Nanobody variants against a Myb/SANT-like protein from Kingdonia uniflora

The nanobody covered a mostly helical surface of the Myb/SANT-like domain-containing protein from Kingdonia uniflora. This surface was rich in arginines, with an exposed tyrosine among them and a phenylalanine and a methionine on adjoining loops. All structures and outcomes here were computed rather than measured, and real binding may differ.

Target sequence: MPVDKEYPRFFFDQFKVLWFIQQAQYEVDTYGIDGRGMLKLRSFGNIMEKGIQEFQQDVTYRNLRTRWVYLKDMYKTWETLKQLAGEGYDEVTNTFNLTEPRWAEILEVLPKAMRFKFNGLPNREQMTLLFAQI

Starting nanobody: QVQLQESGGGLVQPGGSLRLSCAASGSDIDDYRMGWYRQAPGKQREQVATIDLDGETNYADSVKGRFTISRDNAKNTVYLQMNSLKPEDTAVYYCNASLLLEGGSTEESWGQGTQVTVSS

Predicted starting complex, target first:
């Protein structure tokens, strides 16, 4: 069977990232996670099947695993930044109101927080529901 | 492992423009944080621009407003559009691909570099 007979290559976009977070939430609620903070292998399989059906694209384990690792790291960085920022986090705007010297201090120990200097966590509510318990 | 090949460098006058390309092979770049770095003679390599999996970009202060990084995952290629070039931009420009692994370490790959020379 030709490879393209199955489906074209899958790419994440903003909509599909939110979709993945929602499917992952269902899987965590149903089957839990493993001891390393990963979705279980069966859960990646379930999401792959749903994604192929939904998008008619070749959704692979690598696609989903790499995205999970990336999102978990982003959330953990954001959560750490919130702790360091304290009252500097503005929940209404989902932004950090910190001085430049305070940013410099934080970025020395948490360089990945730079992405949040001007923007909050994308899909904040869904990401918090998914990753706060992990 | 992803292999990276830069192109598009050359000699240009101040104020001119160049577009660098980084063609990837051996793996899809979809999952990689991609970046451009540069190294002038006698200086340390410095980050110029990065673009994450979700398209978020970061730029060195020295190039903000003049350089634009973009990625085309379907073509497995990353670009650096360089406008309003200055002699200070003269350097070898390197493409970088960085993958975050489960254990928190990163897998990095580098291209061989392409020379950009800005000279009147």
């Amino acid at each position: 069977m030709p490879v393209d007979k199955e489906y074209p290559r899958f790419f994440f976009d903003q909509f599909k990232v939110l979709w993945f977070i929602q499917q992952a939430q269902y899987e965590v609620d149903t089957y839990g996670i493993d001891g390393r903070g990963m979705l279980k292998l069966r859960s990646f399989g379930n999401i792959m099947e749903k994604g192929i059906q939904e998008f008619q694209q070749d959704v692979t384990y690598r696609n989903l695993r790499t995205r999970w690792v990336y999102l978990k790291d982003m959330y953990k960085t954001w959560e750490t930044l919130k702790q360091l920022a304290g009252e500097g986090y503005d929940e209404v705007t989902n932004t950090f109101n910190l001085t430049e010297p305070r940013w410099a201090e934080i970025l020395e120990v948490l360089p990945k927080a730079m992405r949040f200097k001007f923007n909050g966590l994308p899909n904040r509510e869904q990401m918090t529901l998914l990753f706060a318990q992990i | 492992q992803v292999q990276l090949q830069e192109s598009g460098g050359g000699l240009v006058q101040p104020g001119g423009s160049l577009r660098l390309s980084c063609a990837a092979s051996g793996s899809d770049i979809d999952d990689y944080r991609m970046g451009w770095y540069r190294q002038a003679p006698g200086k340390q390599r410095e980050q110029v621009a990065t673009i994450d999996l979700d398209g978020e970009t970061n730029y060195a202060d020295s190039v903000k407003g003049r350089f634009t990084i973009s990625r085309d995952n379907a073509k497995n290629t990353v670009y650096l559009q360089m406008n309003s070039l200055k002699p200070e931009d003269t350097a070898v420009y390197y493409c970088n691909a960085s993958l975050l692994l489960e254990g928190g370490s990163t897998e990095e790959s580098w291209g061989q570099g392409t020379q950009v020379t800005v000279s009147s």

Residues are numbered sequentially along each chain, not by an antibody scheme. Each trial was made from and compared with the best design so far, called the template.

Trial 1 introduced Asp54Phe + Glu102Met. In the binder's CDR2, Asp54 lay against target Tyr70, hydrogen-bonded to it and formed a salt bridge with target Arg115, while Glu102 in CDR3 rested on target Met38. The result was a large predicted loss. The variant could not be placed reliably on the target. Removing two acids from a binder facing so many arginines probably hurt, though their effects could not be separated.

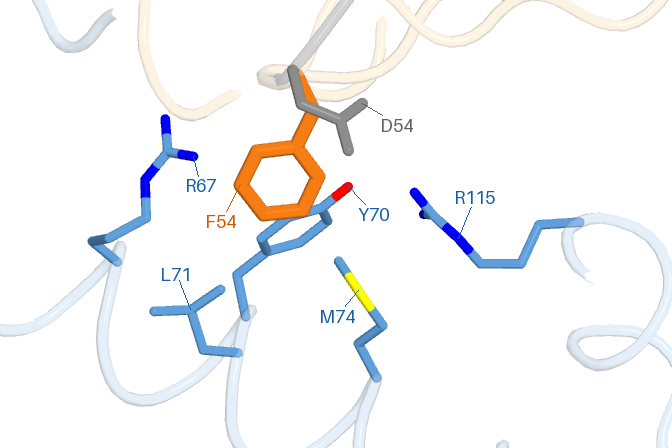
Asp54Phe overlaid on the template's pose, with the old side chain gray, the new one orange and target residues, including Arg67, Tyr70 and Arg115, blue. The close-ups each come from a single predicted structure, whose polar contacts are dashed; only those that persist from model to model count as bonds in the text.

Trial 2, Glu56Val, changed a CDR2 residue that leaned on target Arg115 without forming a salt bridge. It brought a large predicted gain and became the template. Val56 still touched Arg115, while binder Asp52 now hydrogen-bonded to target Tyr70, and binder Asp54 switched its salt bridge to target Arg67. A compact nonpolar side chain may have kept the packing while easing repulsion among the loop's acids.

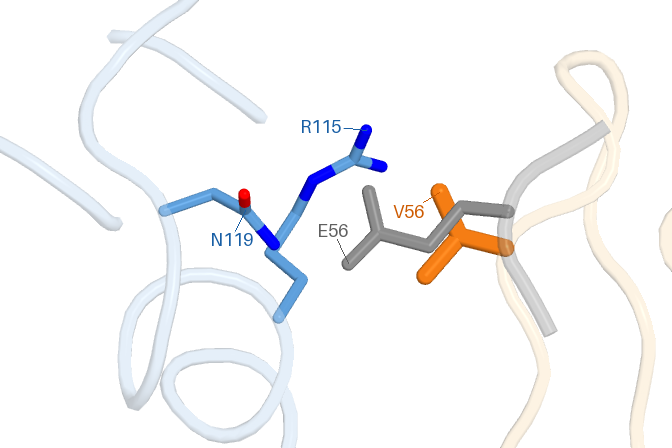
Glu56Val beside target Arg115 and Asn119.

In trial 3, Glu102Arg reversed the charge of the CDR3 residue lying on target Met38. A large predicted loss followed, with no dependable binding arrangement. Repulsion from the nearby target Arg36 and Arg65 was a plausible cause.

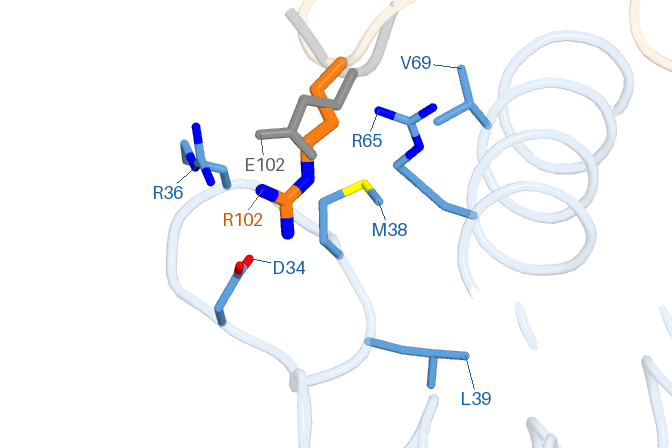
Glu102Arg overlaid on the template's pose, near target Arg36, Met38 and Arg65.

Trial 4, Leu99Ala, shortened a CDR3 side chain that only grazed target Arg62 and Thr66. The prediction hardly moved, and the mutation was not kept. Ala99 still brushed Arg62, binder Asp31 gained a hydrogen bond to target Asn63, and binder Glu107 formed a salt bridge with Arg62. Either the leucine contributed little or these contacts made up for it.

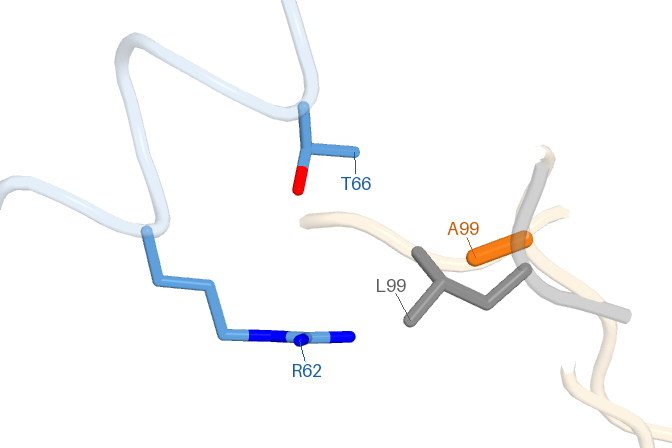
Leu99Ala near target Arg62 and Thr66.

Trial 5 tested Asp52Met in CDR2, where the aspartate sat against target Tyr70, hydrogen-bonded to it and paired with target Arg115. This gave a large predicted loss, and the binder's position became uncertain. Methionine has no charge and forms hydrogen bonds poorly, so it probably could replace neither polar interaction.

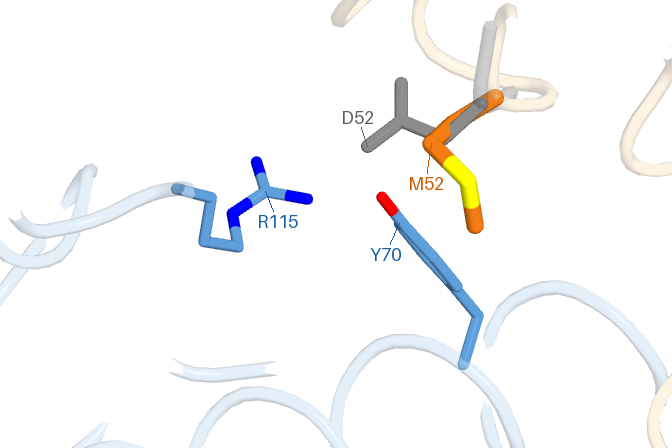
Asp52Met beside target Tyr70 and Arg115.

Trial 6 combined Ser27Trp + Asp54Leu. Ser27 in CDR1 scarcely reached target Arg62, whereas Asp54 engaged target Arg67 and Tyr70. The predicted loss was large, and no convincing complex emerged. Leucine resembles aspartate in shape but cannot form its salt bridge or hydrogen bond, although the bulky tryptophan may also have interfered.

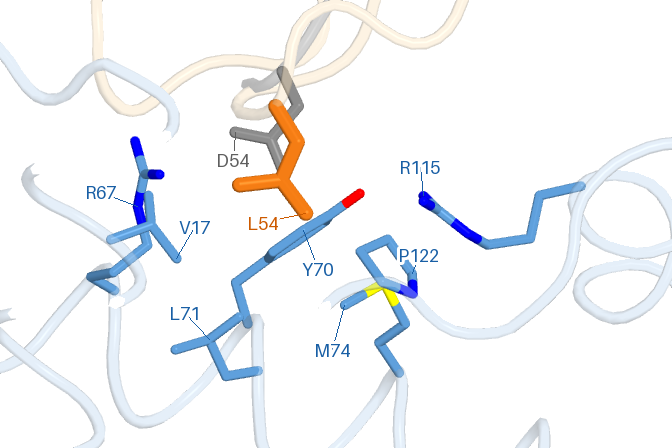
Asp54Leu among target Arg67, Tyr70, Met74 and Arg115.

Trial 7 made Asp30Glu + Asp54Trp. Asp30 in CDR1 formed a salt bridge with target Arg9 and touched target Phe11, while Asp54 held Arg67 and Tyr70. The pair produced a large predicted loss, leaving the binding mode unresolved. Since glutamate preserved the charge at position 30, tryptophan was the likelier cause, but neither mutation was tested alone.

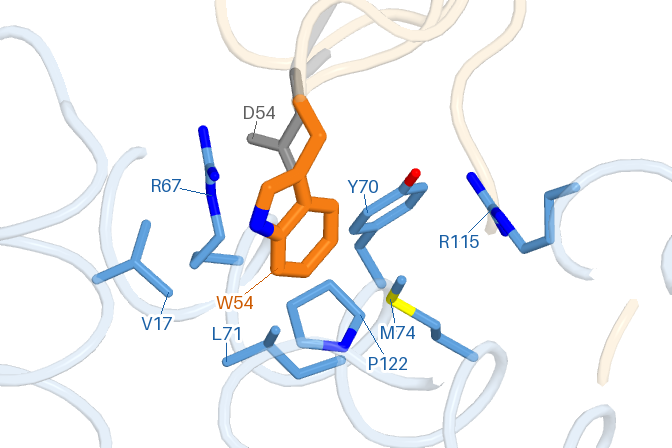
Asp54Trp among target Arg67, Tyr70, Met74 and Arg115.

In trial 8, Glu102Asp shortened the acid resting on target Met38. There was no appreciable predicted change, so the template stayed. Asp102 kept the Met38 contact. Set beside the arginine variant, this suggested that charge mattered more here than reach.

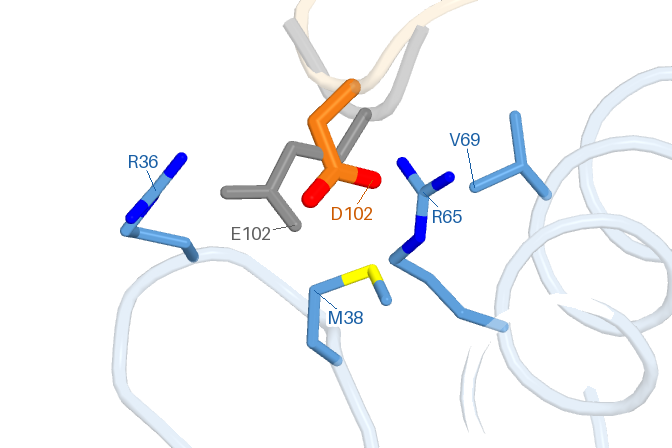
Glu102Asp near target Arg36, Met38 and Arg65.

Trial 9, Leu53Pro + Asp54Glu, altered adjacent CDR2 residues that both contacted target Arg67 and Tyr70. It ended in a predicted loss. Both new residues touched Tyr70 but lost Arg67, and position 54 lost its hydrogen bond. Binder Asp31 picked up a salt bridge to Arg67 and a hydrogen bond to target Thr66, while binder Asn73 left target Phe11. Proline's constrained backbone, the longer acid or both may have shifted the fit.

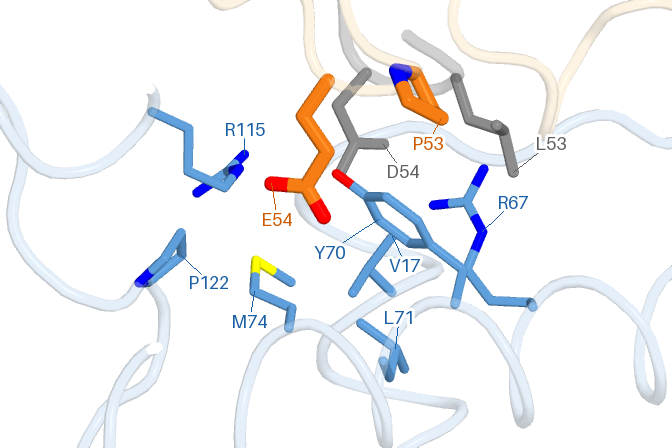
Leu53Pro + Asp54Glu near target Arg67, Tyr70 and Arg115.

Trial 10, Leu101Lys, put a positive charge on a CDR3 residue in marginal contact with target Val69. The variant was predicted to be level with the template and was set aside. Lysine touched Val69 just as lightly, so the side chain probably faced mostly solvent.

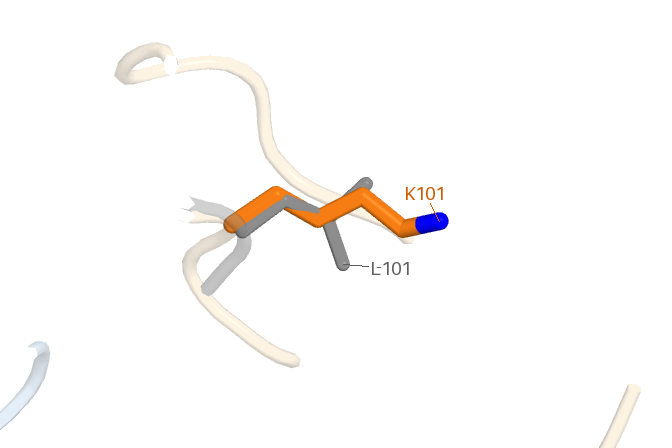
Leu101Lys, with no target residue close enough to draw.

Trial 11 tested Asp31Glu in CDR1, where the template's aspartate rested on target Thr66. A predicted gain made this variant the template. Glu31 kept that contact, packed and formed a salt bridge with target Arg62, and hydrogen-bonded to both the backbone and side chain of target Asn63. The extra methylene apparently brought the carboxylate within better reach of these partners.

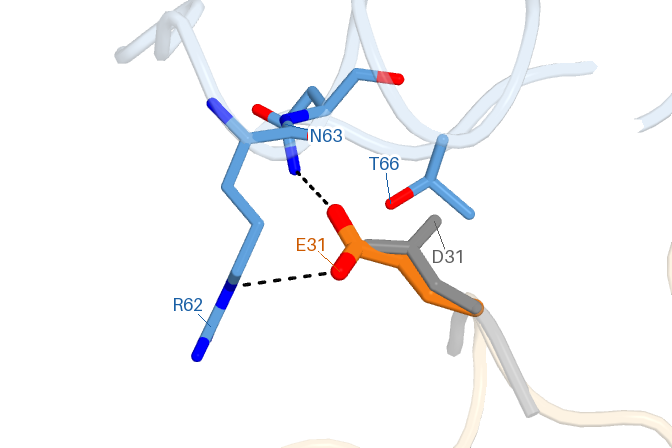
Asp31Glu beside target Arg62, Asn63 and Thr66.

Trial 12, Arg33Thr, replaced a CDR1 residue that had no consistent contact with the target. The prediction was essentially unchanged, and Arg33 stayed. Threonine found no partner either, suggesting that removing a positive charge offered little away from the contact surface.

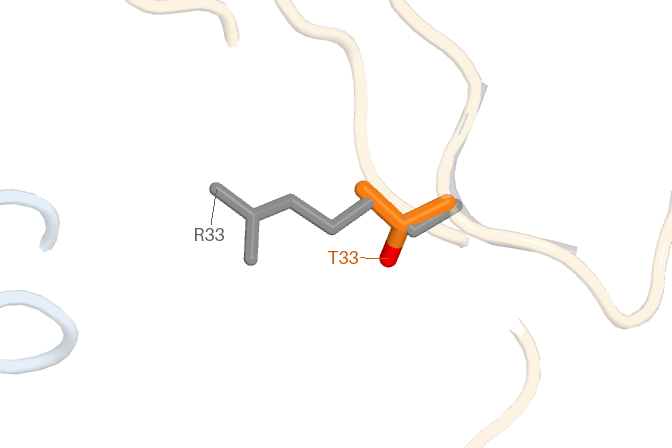
Arg33Thr, with no target residue near enough to show.

Trial 13 introduced Ile29Val + Gly103Asp, in CDR1 and CDR3, where neither original residue made a lasting target contact. Together they yielded a predicted gain, and both entered the template. Neither new residue engaged the target, and binder Leu53 lost its contact with target Arg67, so the contacts did not explain the result. Added negative charge or altered loop shape might have helped, but neither mutation could be credited alone.

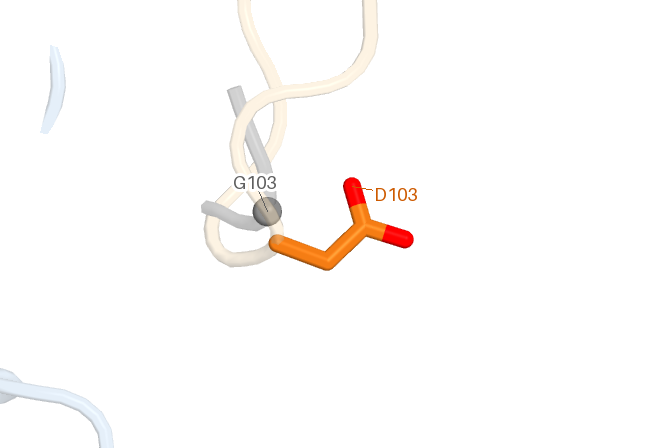
Gly103Asp, with no target residue within drawing range.

In trial 14, Asp52Phe put an aromatic ring in place of the acid that bonded to target Tyr70 and Arg115. The outcome was a large predicted loss. Phe52 lay against Arg115 but offered no salt bridge and no longer touched Tyr70. Binder Asp54 also lost its bridge to target Arg67, while binder Val56 reached target Asn119. As with methionine, nonpolar bulk seemed a poor substitute for the carboxylate.

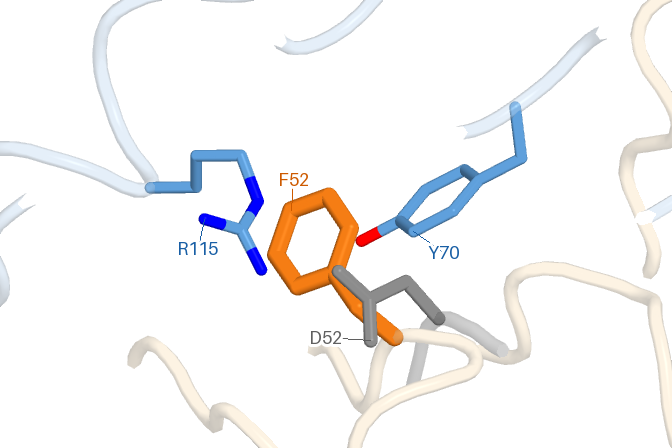
Asp52Phe beside target Tyr70 and Arg115.

Trial 15 combined Val56Gly + Glu102Asp, at residues touching target Arg115 and Met38, respectively. This variant showed a predicted loss. Asp102 kept Met38, but Gly56 made no stable contact, and binder Asp54 lost its salt bridge to target Arg67. Because Glu102Asp alone had been neutral on an earlier template, glycine was the likelier cause, perhaps through lost packing and a looser CDR2.

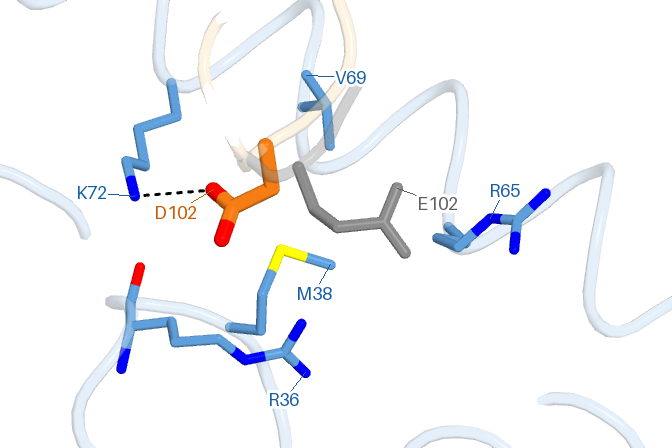
Glu102Asp near target Arg36, Met38, Arg65 and Lys72.

Trial 16, Asp28Glu, lengthened a CDR1 acid that lay against target Arg9 and formed a salt bridge with it. Neither a gain nor a loss was predicted, and Asp28 was retained. Glutamate preserved both interactions, probably because a flexible arginine on a loop could accommodate either length.

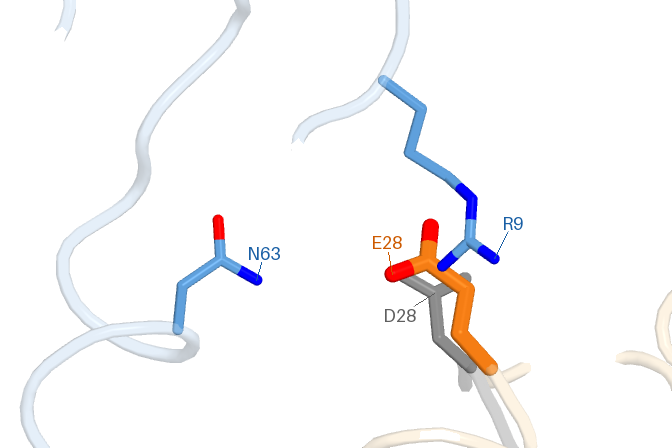
Asp28Glu near target Arg9 and Asn63.

Trial 17 made Ser98Val, at a CDR3 position without a regular target partner. It made no real predicted difference and was not carried forward. Valine also stayed out of the interface, which probably explained the tolerance.

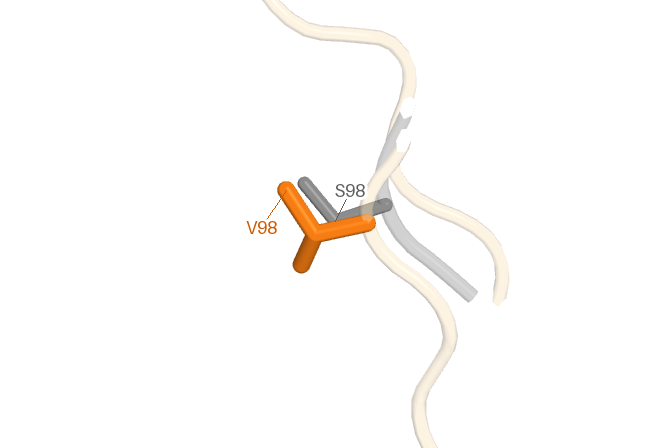
Ser98Val, with no target residue close enough to appear.

The best design came from trial 13 and carried Ile29Val + Asp31Glu + Glu56Val + Gly103Asp. It represented a large predicted gain over the start, with a confidently modelled interface.

Final nanobody: QVQLQESGGGLVQPGGSLRLSCAASGSDVDEYRMGWYRQAPGKQREQVATIDLDGVTNYADSVKGRFTISRDNAKNTVYLQMNSLKPEDTAVYYCNASLLLEDGSTEESWGQGTQVTVSS

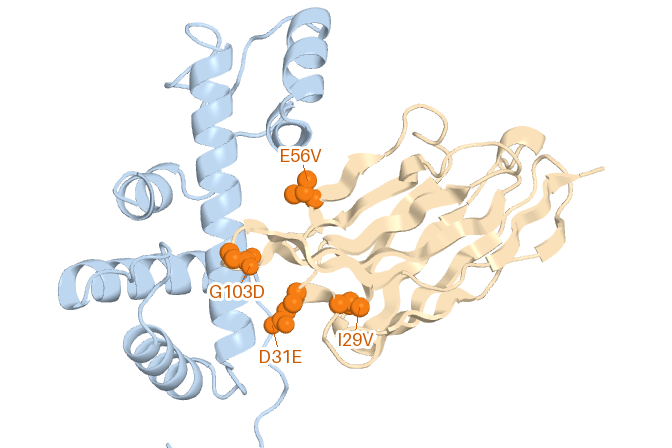
The final complex, with the target pale blue, the binder pale orange and the side chains changed from the start as orange spheres.

Overall, the predictions favored acids placed to meet the target's arginines, supported by modest nonpolar packing. In the best design, binder Asp52 and Asp54 both bonded to target Tyr70 and Arg115, with Asp54 also reaching target Arg67. Beside them, binder Leu53 covered Tyr70, and valine at position 56 appeared to suit the contact with Arg115 better than glutamate or glycine. In CDR1, either acid served at position 28 opposite target Arg9, while position 31 favored the longer glutamate for target Arg62 and Asn63. CDR3 accepted either acid at position 102, next to target Met38.

The remaining contacts were not probed individually: binder Asp30 and Asn73 touched target Phe11, Asn73 also made a backbone hydrogen bond to Arg9, binder Tyr32 hydrogen-bonded to Arg62, and binder Leu100 lay on target Val69 and Asp73. Binder positions 33, 98, 99 and 101 tolerated the substitutions tried. The predictions argued against nonpolar residues at position 52 and arginine at 102. Less directly, since these mutations came in pairs, they also argued against replacing Asp54 or putting proline at 53 or glycine at 56.